# Tuning a minibinder against a DUF4430 domain

The target was a DUF4430 domain-containing protein from the TACK group.

Target sequence: MTCFLGGALDMKLFGRGFKIPIYVNFGRGRIELREVKVEGKCTVLDATLKAYKAEYFPSDEASGHRGAVVIAIEGVKADLTHSWVFYVHDEKLGGWIFPDKTCDKVELHKGNVVCWRYYNHRVEGFPPKNPPLWRGCMRFGLDR

Starting binder: SDELKKVIKEVAEVYKGGEVPSDELFDRAVKAIEENTLEELLEVLAEGDDKPYQVIGSFVYVVKNENQ

Co-folded model of the target and the binder:
Amino acid sequence: MTCFLGGALDMKLFGRGFKIPIYVNFGRGRIELREVKVEGKCTVLDATLKAYKAEYFPSDEASGHRGAVVIAIEGVKADLTHSWVFYVHDEKLGGWIFPDKTCDKVELHKGNVVCWRYYNHRVEGFPPKNPPLWRGCMRFGLDR
Amino acid sequence: SDELKKVIKEVAEVYKGGEVPSDELFDRAVKAIEENTLEELLEVLAEGDDKPYQVIGSFVYVVKNENQ
């Protein structure tokens, strides 16, 4: 859905668009990857909503500083045992980071990669103990 | 309510410690969530420690909307 624009899009007028790969690990070996082009200020939530059909809570934009929590991606819903969490890969920070902010408050930069993971918090606990994907350096937990 | 705030904080502390809350603690959390309005739940979540919020907020939503 990315190249149907008529006429040339003049990237000089917008400056610096960049692409963000977004993985979704549904568990049980099911992993999807989509890329989105983002321009200007873009959060993990913004990029996710452009790439995937996702639902989040609370959805009231007037909520102030409340964080948005994703509760469904592509019809796969959180339940009493499973939640959606995300990671951001950042080369400057040494690989995969599990941010201490909600997806609506984490800004993306050129070179970042996002991975959403559907996981069983009743078994694995928190922070997630398993890596989001099979490669790369991982940072589990919050800032050290 | 005071119980809601207390139990949400207890769940958050267990998760921050890298463990899984006991079934008893989760049961207390479910009951506290069911007994409070969505507005009160959002107030407690907004005031709480954000670190495990991705999981706790998801759990609150599920209890309030999928078990009702």

Every structure and every effect on binding described here came from computation, not from an experiment.

## Step 1: A46S+P52A

With A46S+P52A, the modelled interface deteriorated sharply. In helix 3, position 46 went from grazing target R66 to making a backbone hydrogen bond with it. In helix 4, alanine still rested on target F126, as proline had, while binder L42 lost target P58. Alanine offers an aromatic ring less surface, which may have mattered, but neither change was tested alone.

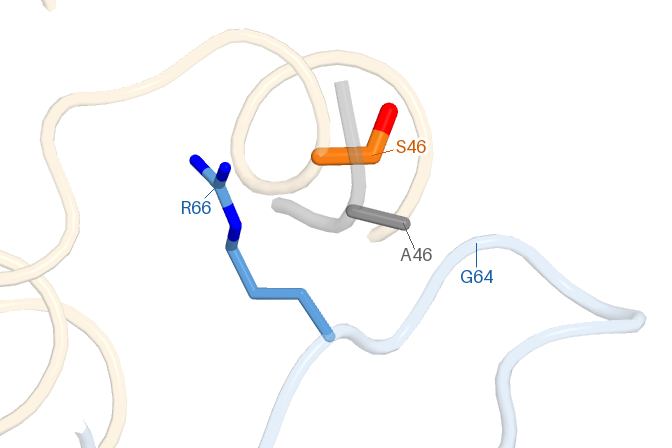
A46S beside target G64 and R66, with the old side chain in gray, the new one in orange and target residues in blue. Each close-up shows one of several predicted models, with close polar atoms joined by dashes; the description keeps to bonds found in a majority of the models.

## Step 2: D23W+K51F

D23W+K51F ranked far worse. D23, in helix 2, had formed a salt bridge with target R122, and K51, in helix 4, had brushed target F126. The variant could not be placed reliably, so its contacts are unknown. Tryptophan cannot supply the negative charge that paired with arginine, one plausible cost.

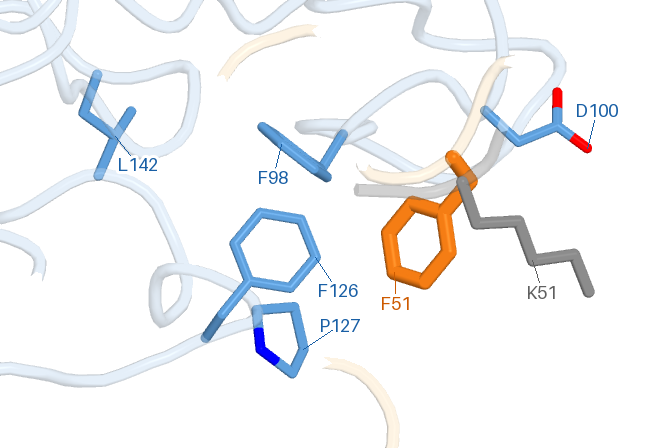
K51F with target F98, D100, F126, P127 and L142.

## Step 3: L42M

L42M underperformed in silico. This helix 3 leucine had packed against target F57 and P58, and methionine kept only P58. A new backbone hydrogen bond from binder P21 to target R122 did not compensate. Branched leucine probably fitted the F57 ring better than a slender, flexible methionine.

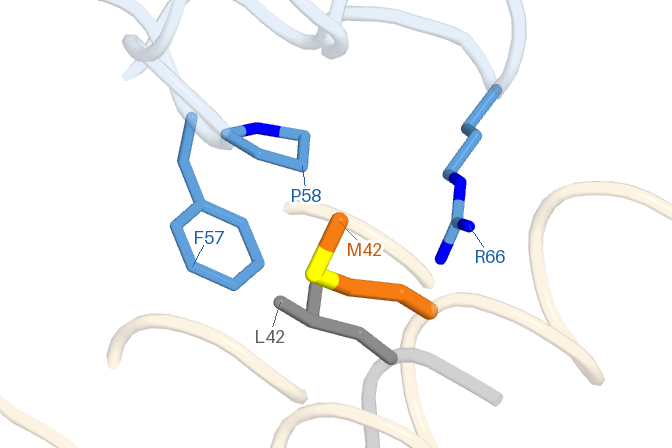
L42M with target F57, P58 and R66.

## Step 4: E19Q+S58T

The predicted effect of E19Q+S58T was negative. Loop position 19 stayed peripheral, skimming target G125 as well as F126. In helix 4, S58 had hydrogen-bonded to target S83, whereas threonine merely packed there, and binder Q54 lost its bond to the target F86 backbone. The extra methyl group may have crowded the site.

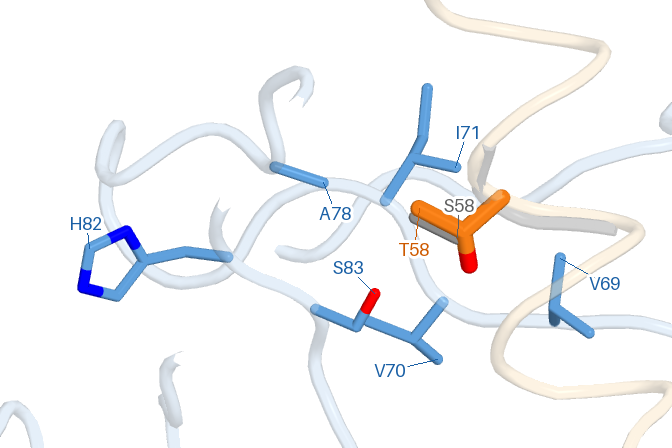
S58T with target V69, V70, I71, A78, H82 and S83.

## Step 5: L41A+P52I

L41A+P52I ranked better and became the working design. Position 41, in helix 3, had no lasting target contact as either residue. I52 took over proline's place on target F126, and neighboring binder K51 settled against target F98 and P99. Binder L42 gave up target P58, and binder Q54 gave up target V85 and its bond to the F86 backbone. A larger hydrophobic side chain plausibly suited F126, though the credit cannot be split between the changes.

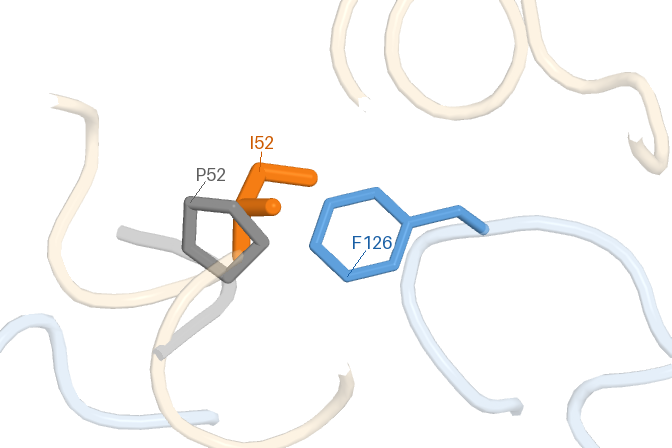
P52I next to target F126.

## Step 6: Y15F+D50P

Y15F+D50P was much less likely to bind, by the model. Y15, in helix 1, had packed on target F126 and hydrogen-bonded to the target H121 backbone; phenylalanine, lacking the hydroxyl, kept only the packing. In helix 4, P50 leaned on target D100, which aspartate had only grazed. Binder V20 let go of target R122, V123 and E124, while binder E10 and V14 picked up R122 and F126 respectively, suggesting a shift along that target loop.

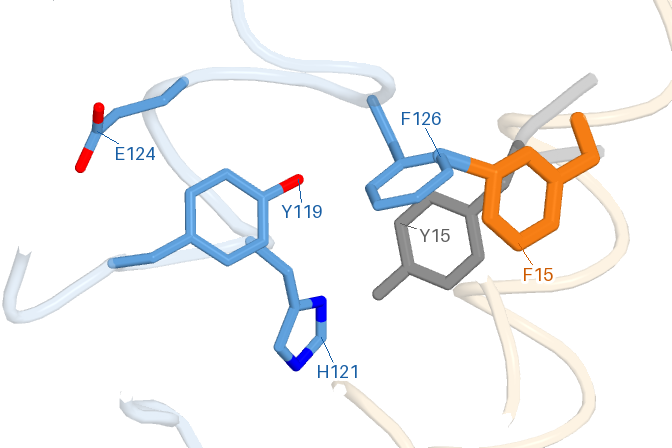
Y15F with target Y119, H121, E124 and F126.

## Step 7: F59L+V63M

The modelled interface deteriorated badly with F59L+V63M. Both helix 4 positions faced target L80: leucine preserved the phenylalanine's contact, and methionine packed where valine had hardly reached. Binder D50 even gained a salt bridge with target K105. These contacts do not explain the drop, though L80 may prefer the broad face of a ring at 59.

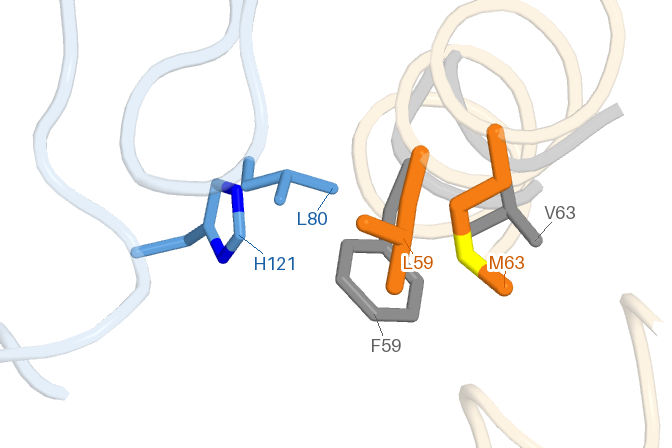
F59L and V63M with target L80 and H121.

## Step 8: L38Y+K51G

L38Y+K51G ranked far worse and yielded no dependable binding pose. L38, in helix 3, had rested on target F57, while K51 had stretched across target F98, P99, D100 and F126. Glycine removes that long, partly hydrophobic side chain and tends to loosen helices, and tyrosine may have been too bulky beside F57. Either could have been responsible.

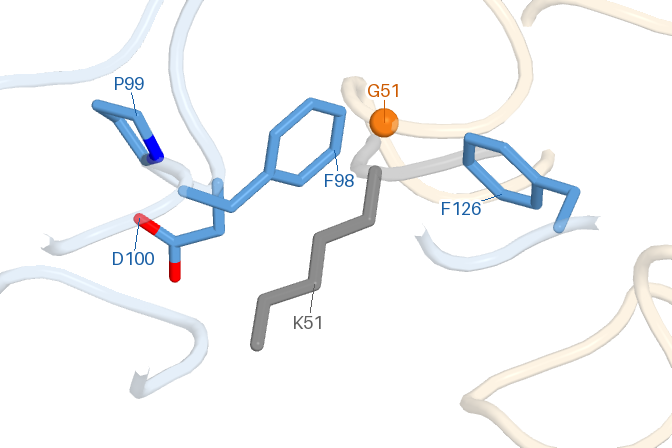
K51G with target F98, P99, D100 and F126.

## Step 9: G57A

G57A alone had a strongly negative predicted effect. The helix 4 glycine had just touched target V69, and with alanine the model could not dock the binder convincingly. Since only a methyl group was added, the likely inference is that the helix lay too close to the target here to admit a side chain.

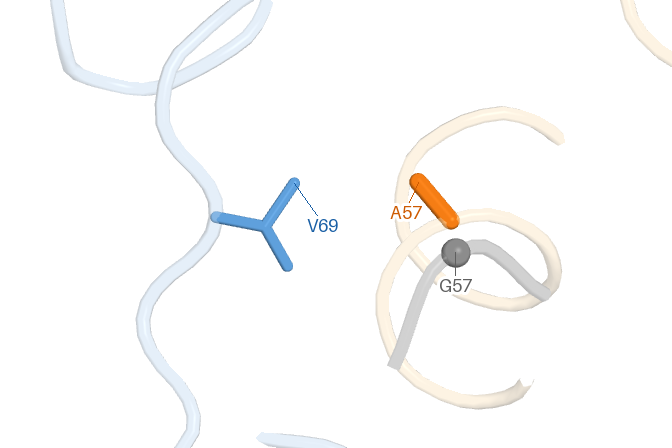
G57A next to target V69.

## Step 10: L42V+S58E

L42V+S58E underperformed heavily in silico. Valine kept leucine's contact with target F57 but not with R66. S58 now made only light contacts, whereas glutamate packed on target V69, A78 and S83 and hydrogen-bonded to S83 and the W84 backbone. Meanwhile, binder Y15 and V20 lost contacts along the target's H121–E124 stretch. The new bonds may not have repaid the cost of putting a charge in a tight, partly hydrophobic site.

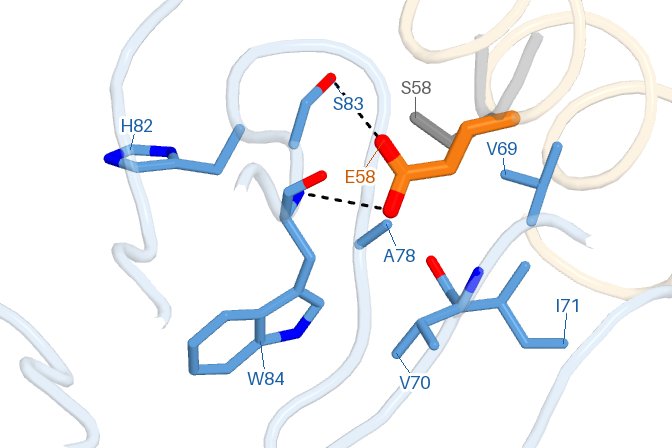
S58E with target V69, V70, I71, A78, H82, S83 and W84.

## Step 11: D23W+S58V

D23W+S58V also ranked far worse. Tryptophan lay against target R122 in place of the salt bridge, and valine packed on target V69. Binder V20 again lost target V123 and E124. Threonine, glutamate and valine at 58 had all come with declines, hinting that a small residue fits best, although each was accompanied by another change.

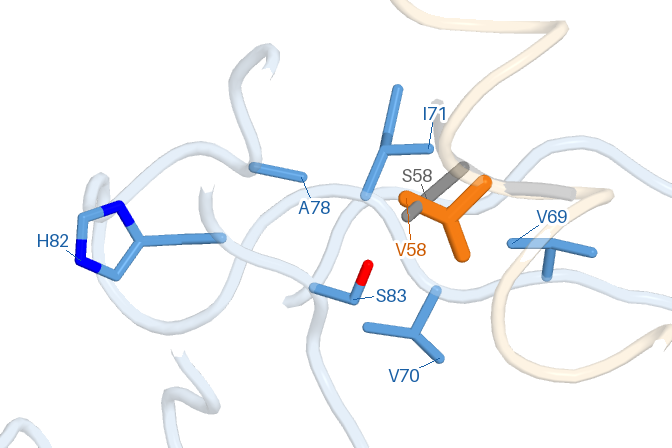
S58V with target V69, V70, I71, A78, H82 and S83.

## Step 12: D23E+F26E

By the model, D23E+F26E was far less likely to bind, and its placement was uncertain. In helix 2, D23 had paired with target R122, and F26 had covered target H121 and R122. D23E kept the charge but lengthened its reach, while F26E traded a ring for another acid. A nearby arginine was apparently not enough to make that combination favorable.

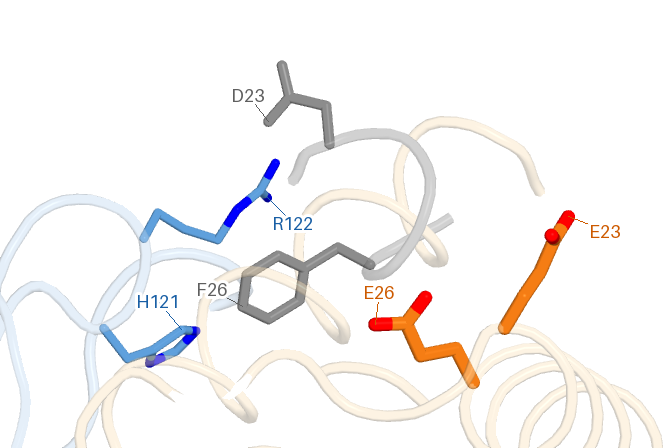
F26E and D23E near target H121 and R122, with the variant laid onto the earlier design's pose.

## Step 13: F26Y+Y53W

F26Y+Y53W ranked worse. Y26 hydrogen-bonded to the target L80 backbone and kept R122, but left H121. In helix 4, Y53 had packed on target G67, V69 and T102 and bonded to the G67 backbone; tryptophan packed on R66 and V69 without that bond. Tyrosine's combination of ring and hydroxyl may be the better match at 53.

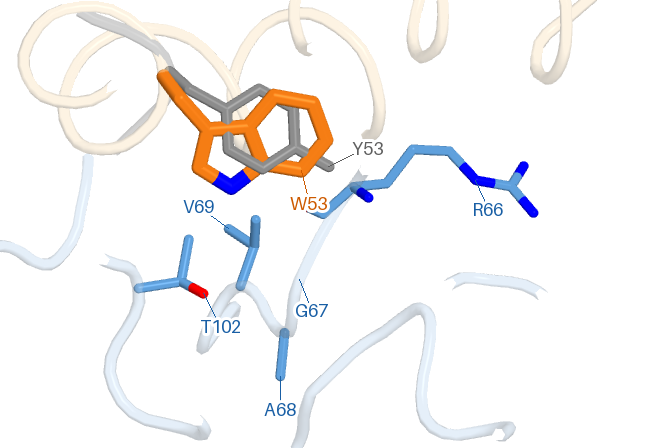
Y53W with target R66, G67, A68, V69 and T102.

## Step 14: Y15F

Y15F by itself left the modelled interface about level, and was not adopted. Phenylalanine lost the bond to the target H121 backbone but packed on both H121 and F126. Elsewhere, binder A46, G48 and D50 gained polar contacts with target R66, while binder L42 lost R66 and binder Y53 lost its bond to target G67. The hydroxyl at 15 thus seemed dispensable in this background.

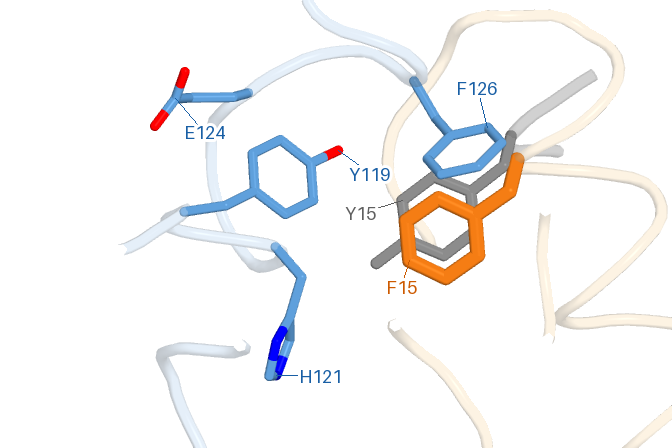
Y15F with target Y119, H121, E124 and F126.

## Step 15: F26M+V44I

The predicted effect of F26M+V44I was strongly negative, with no trustworthy pose to inspect. Methionine removed the flat ring that had lain on target H121 and R122. V44, in helix 3, had no persistent target contact, so isoleucine could have acted through the binder's own packing. The two possibilities were not separated.

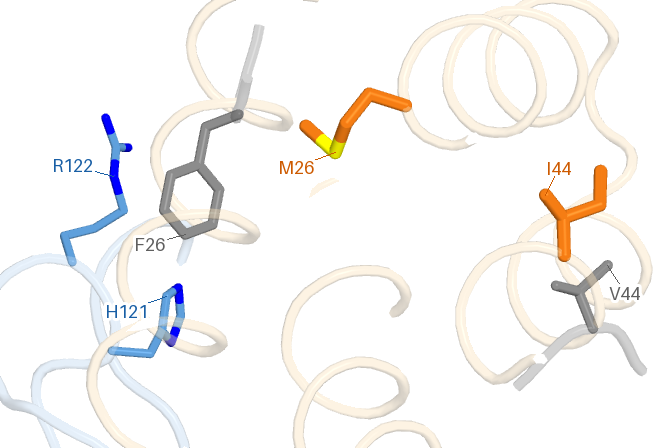
F26M and V44I, with target H121 and R122, shown with the variant laid onto the earlier design's pose.

## Step 16: D50P

With D50P alone, the modelled interface improved, and the change joined the working design. Aspartate had hovered near target D100 and K101; proline packed on D100. Binder E43 gained a salt bridge with target R66 and binder Y15 a further bond to target H121, although binder V20, L42 and Q54 shed contacts. Proline may have steadied the start of helix 4 and removed repulsion from D100.

In step 6, the same change had ranked far worse together with Y15F, which was neutral alone. Their predicted effects did not simply add.

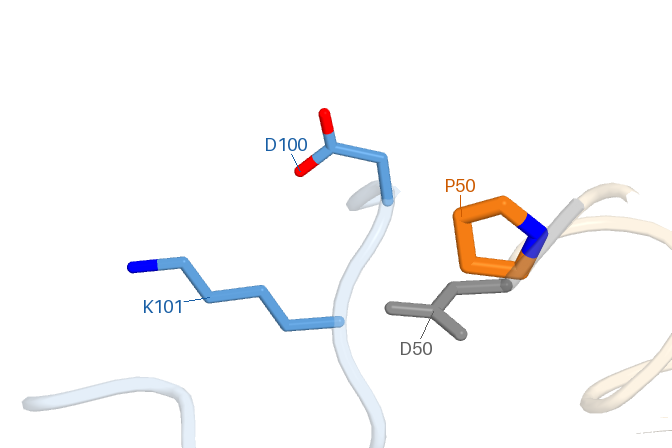
D50P with target D100 and K101.

## Step 17: Y15E+V63F

Y15E+V63F underperformed by a wide margin in silico. Glutamate still touched target F126 but lost tyrosine's hydrogen bonds to target H121. F63 packed on target L80, where valine had made only glancing contact. Binder F26, L38 and Q54 lost target H121, F57 and F98 respectively. Given step 14, losing the ring at 15 may have mattered, as may extra bulk at 63.

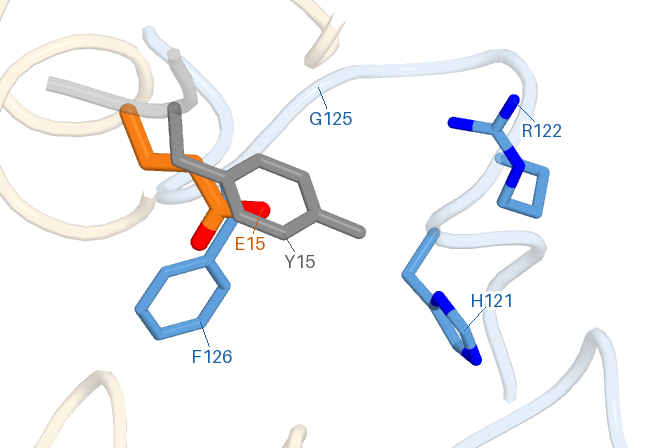
Y15E with target H121, R122, G125 and F126.

## Step 18: I56K

I56K ranked far worse, and no reliable complex emerged. The helix 4 isoleucine had packed against target H121. Lysine probably brought a charge into a sheltered spot that needed a hydrophobic side chain, and it may also have disturbed the binder's core.

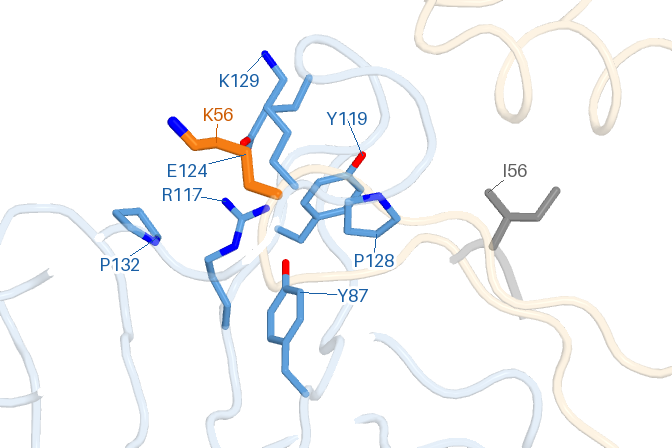
I56K with target Y87, R117, Y119, E124, P128, K129 and P132, with the variant laid onto the earlier design's pose.

## Step 19: F26Y+V55H

F26Y+V55H made the modelled interface deteriorate steeply. Y26 kept its packing on target H121 and R122 and added a hydrogen bond to H121. In helix 4, V55 had nestled among target F98, Y119, F126 and P128, with a backbone bond to S83; histidine retained only Y119 and F126. A polar ring likely fitted this hydrophobic pocket poorly, though F26Y had also featured in an earlier decline.

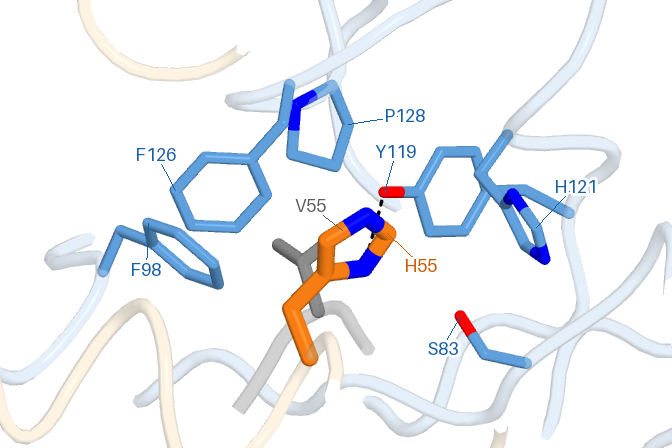
V55H with target S83, F98, Y119, H121, F126 and P128.

## The final design

The best design came from step 16 and carried L41A+D50P+P52I. It ranked far better than the starting binder, and its interface was predicted with confidence.

Final binder: SDELKKVIKEVAEVYKGGEVPSDELFDRAVKAIEENTLEEALEVLAEGDPKIYQVIGSFVYVVKNENQ

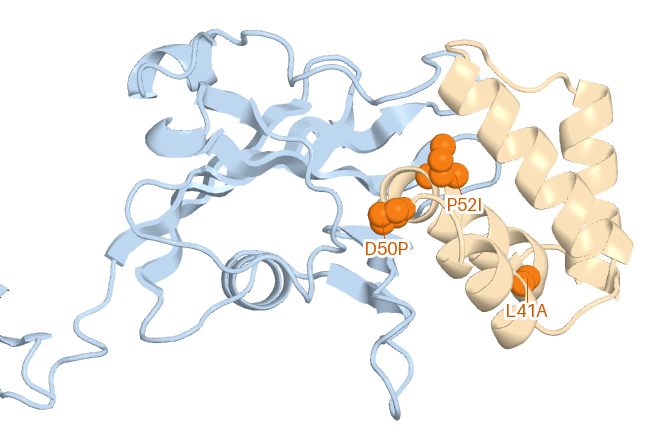
The whole final complex, with the target in pale blue, the binder in pale orange and side chains that differ from the start as orange spheres.

## What this target wants

The predictions favor a closely fitted helix 4. It begins with proline at 50 against target D100, a long lysine at 51 across target F98 and P99, and isoleucine at 52 on target F126. Binder Y53 and Q54 add hydrogen bonds to the target backbone, at G67 and at P99 and K101 respectively. Compact, hydrophobic V55 fills the target's F98, Y119, F126 and P128 pocket, and I56 covers target H121. Glycine at 57, and probably serine at 58, allow a close approach. Farther along, binder F59 and V62 meet target L80, and binder Y61 meets target F57 and I71.

On the flanks, the model favors an aromatic ring at binder 15 for target F126, phenylalanine at 26 for target H121 and R122, and V20 against target R122 and V123. Leucines at 38 and 42 cover target F57, while binder acids D23 and E43 pair with target R122 and R66.

The clearest things to avoid, each tested alone, are lysine at 56, even alanine at 57, and methionine at 42. Paired changes also argue against histidine at 55, more bulk at 58 or 63, losing the acid at 23, replacing F26, and combining F15 with P50. Across these predictions, extra contacts often came with worse rankings, so fit appears to matter more than reach.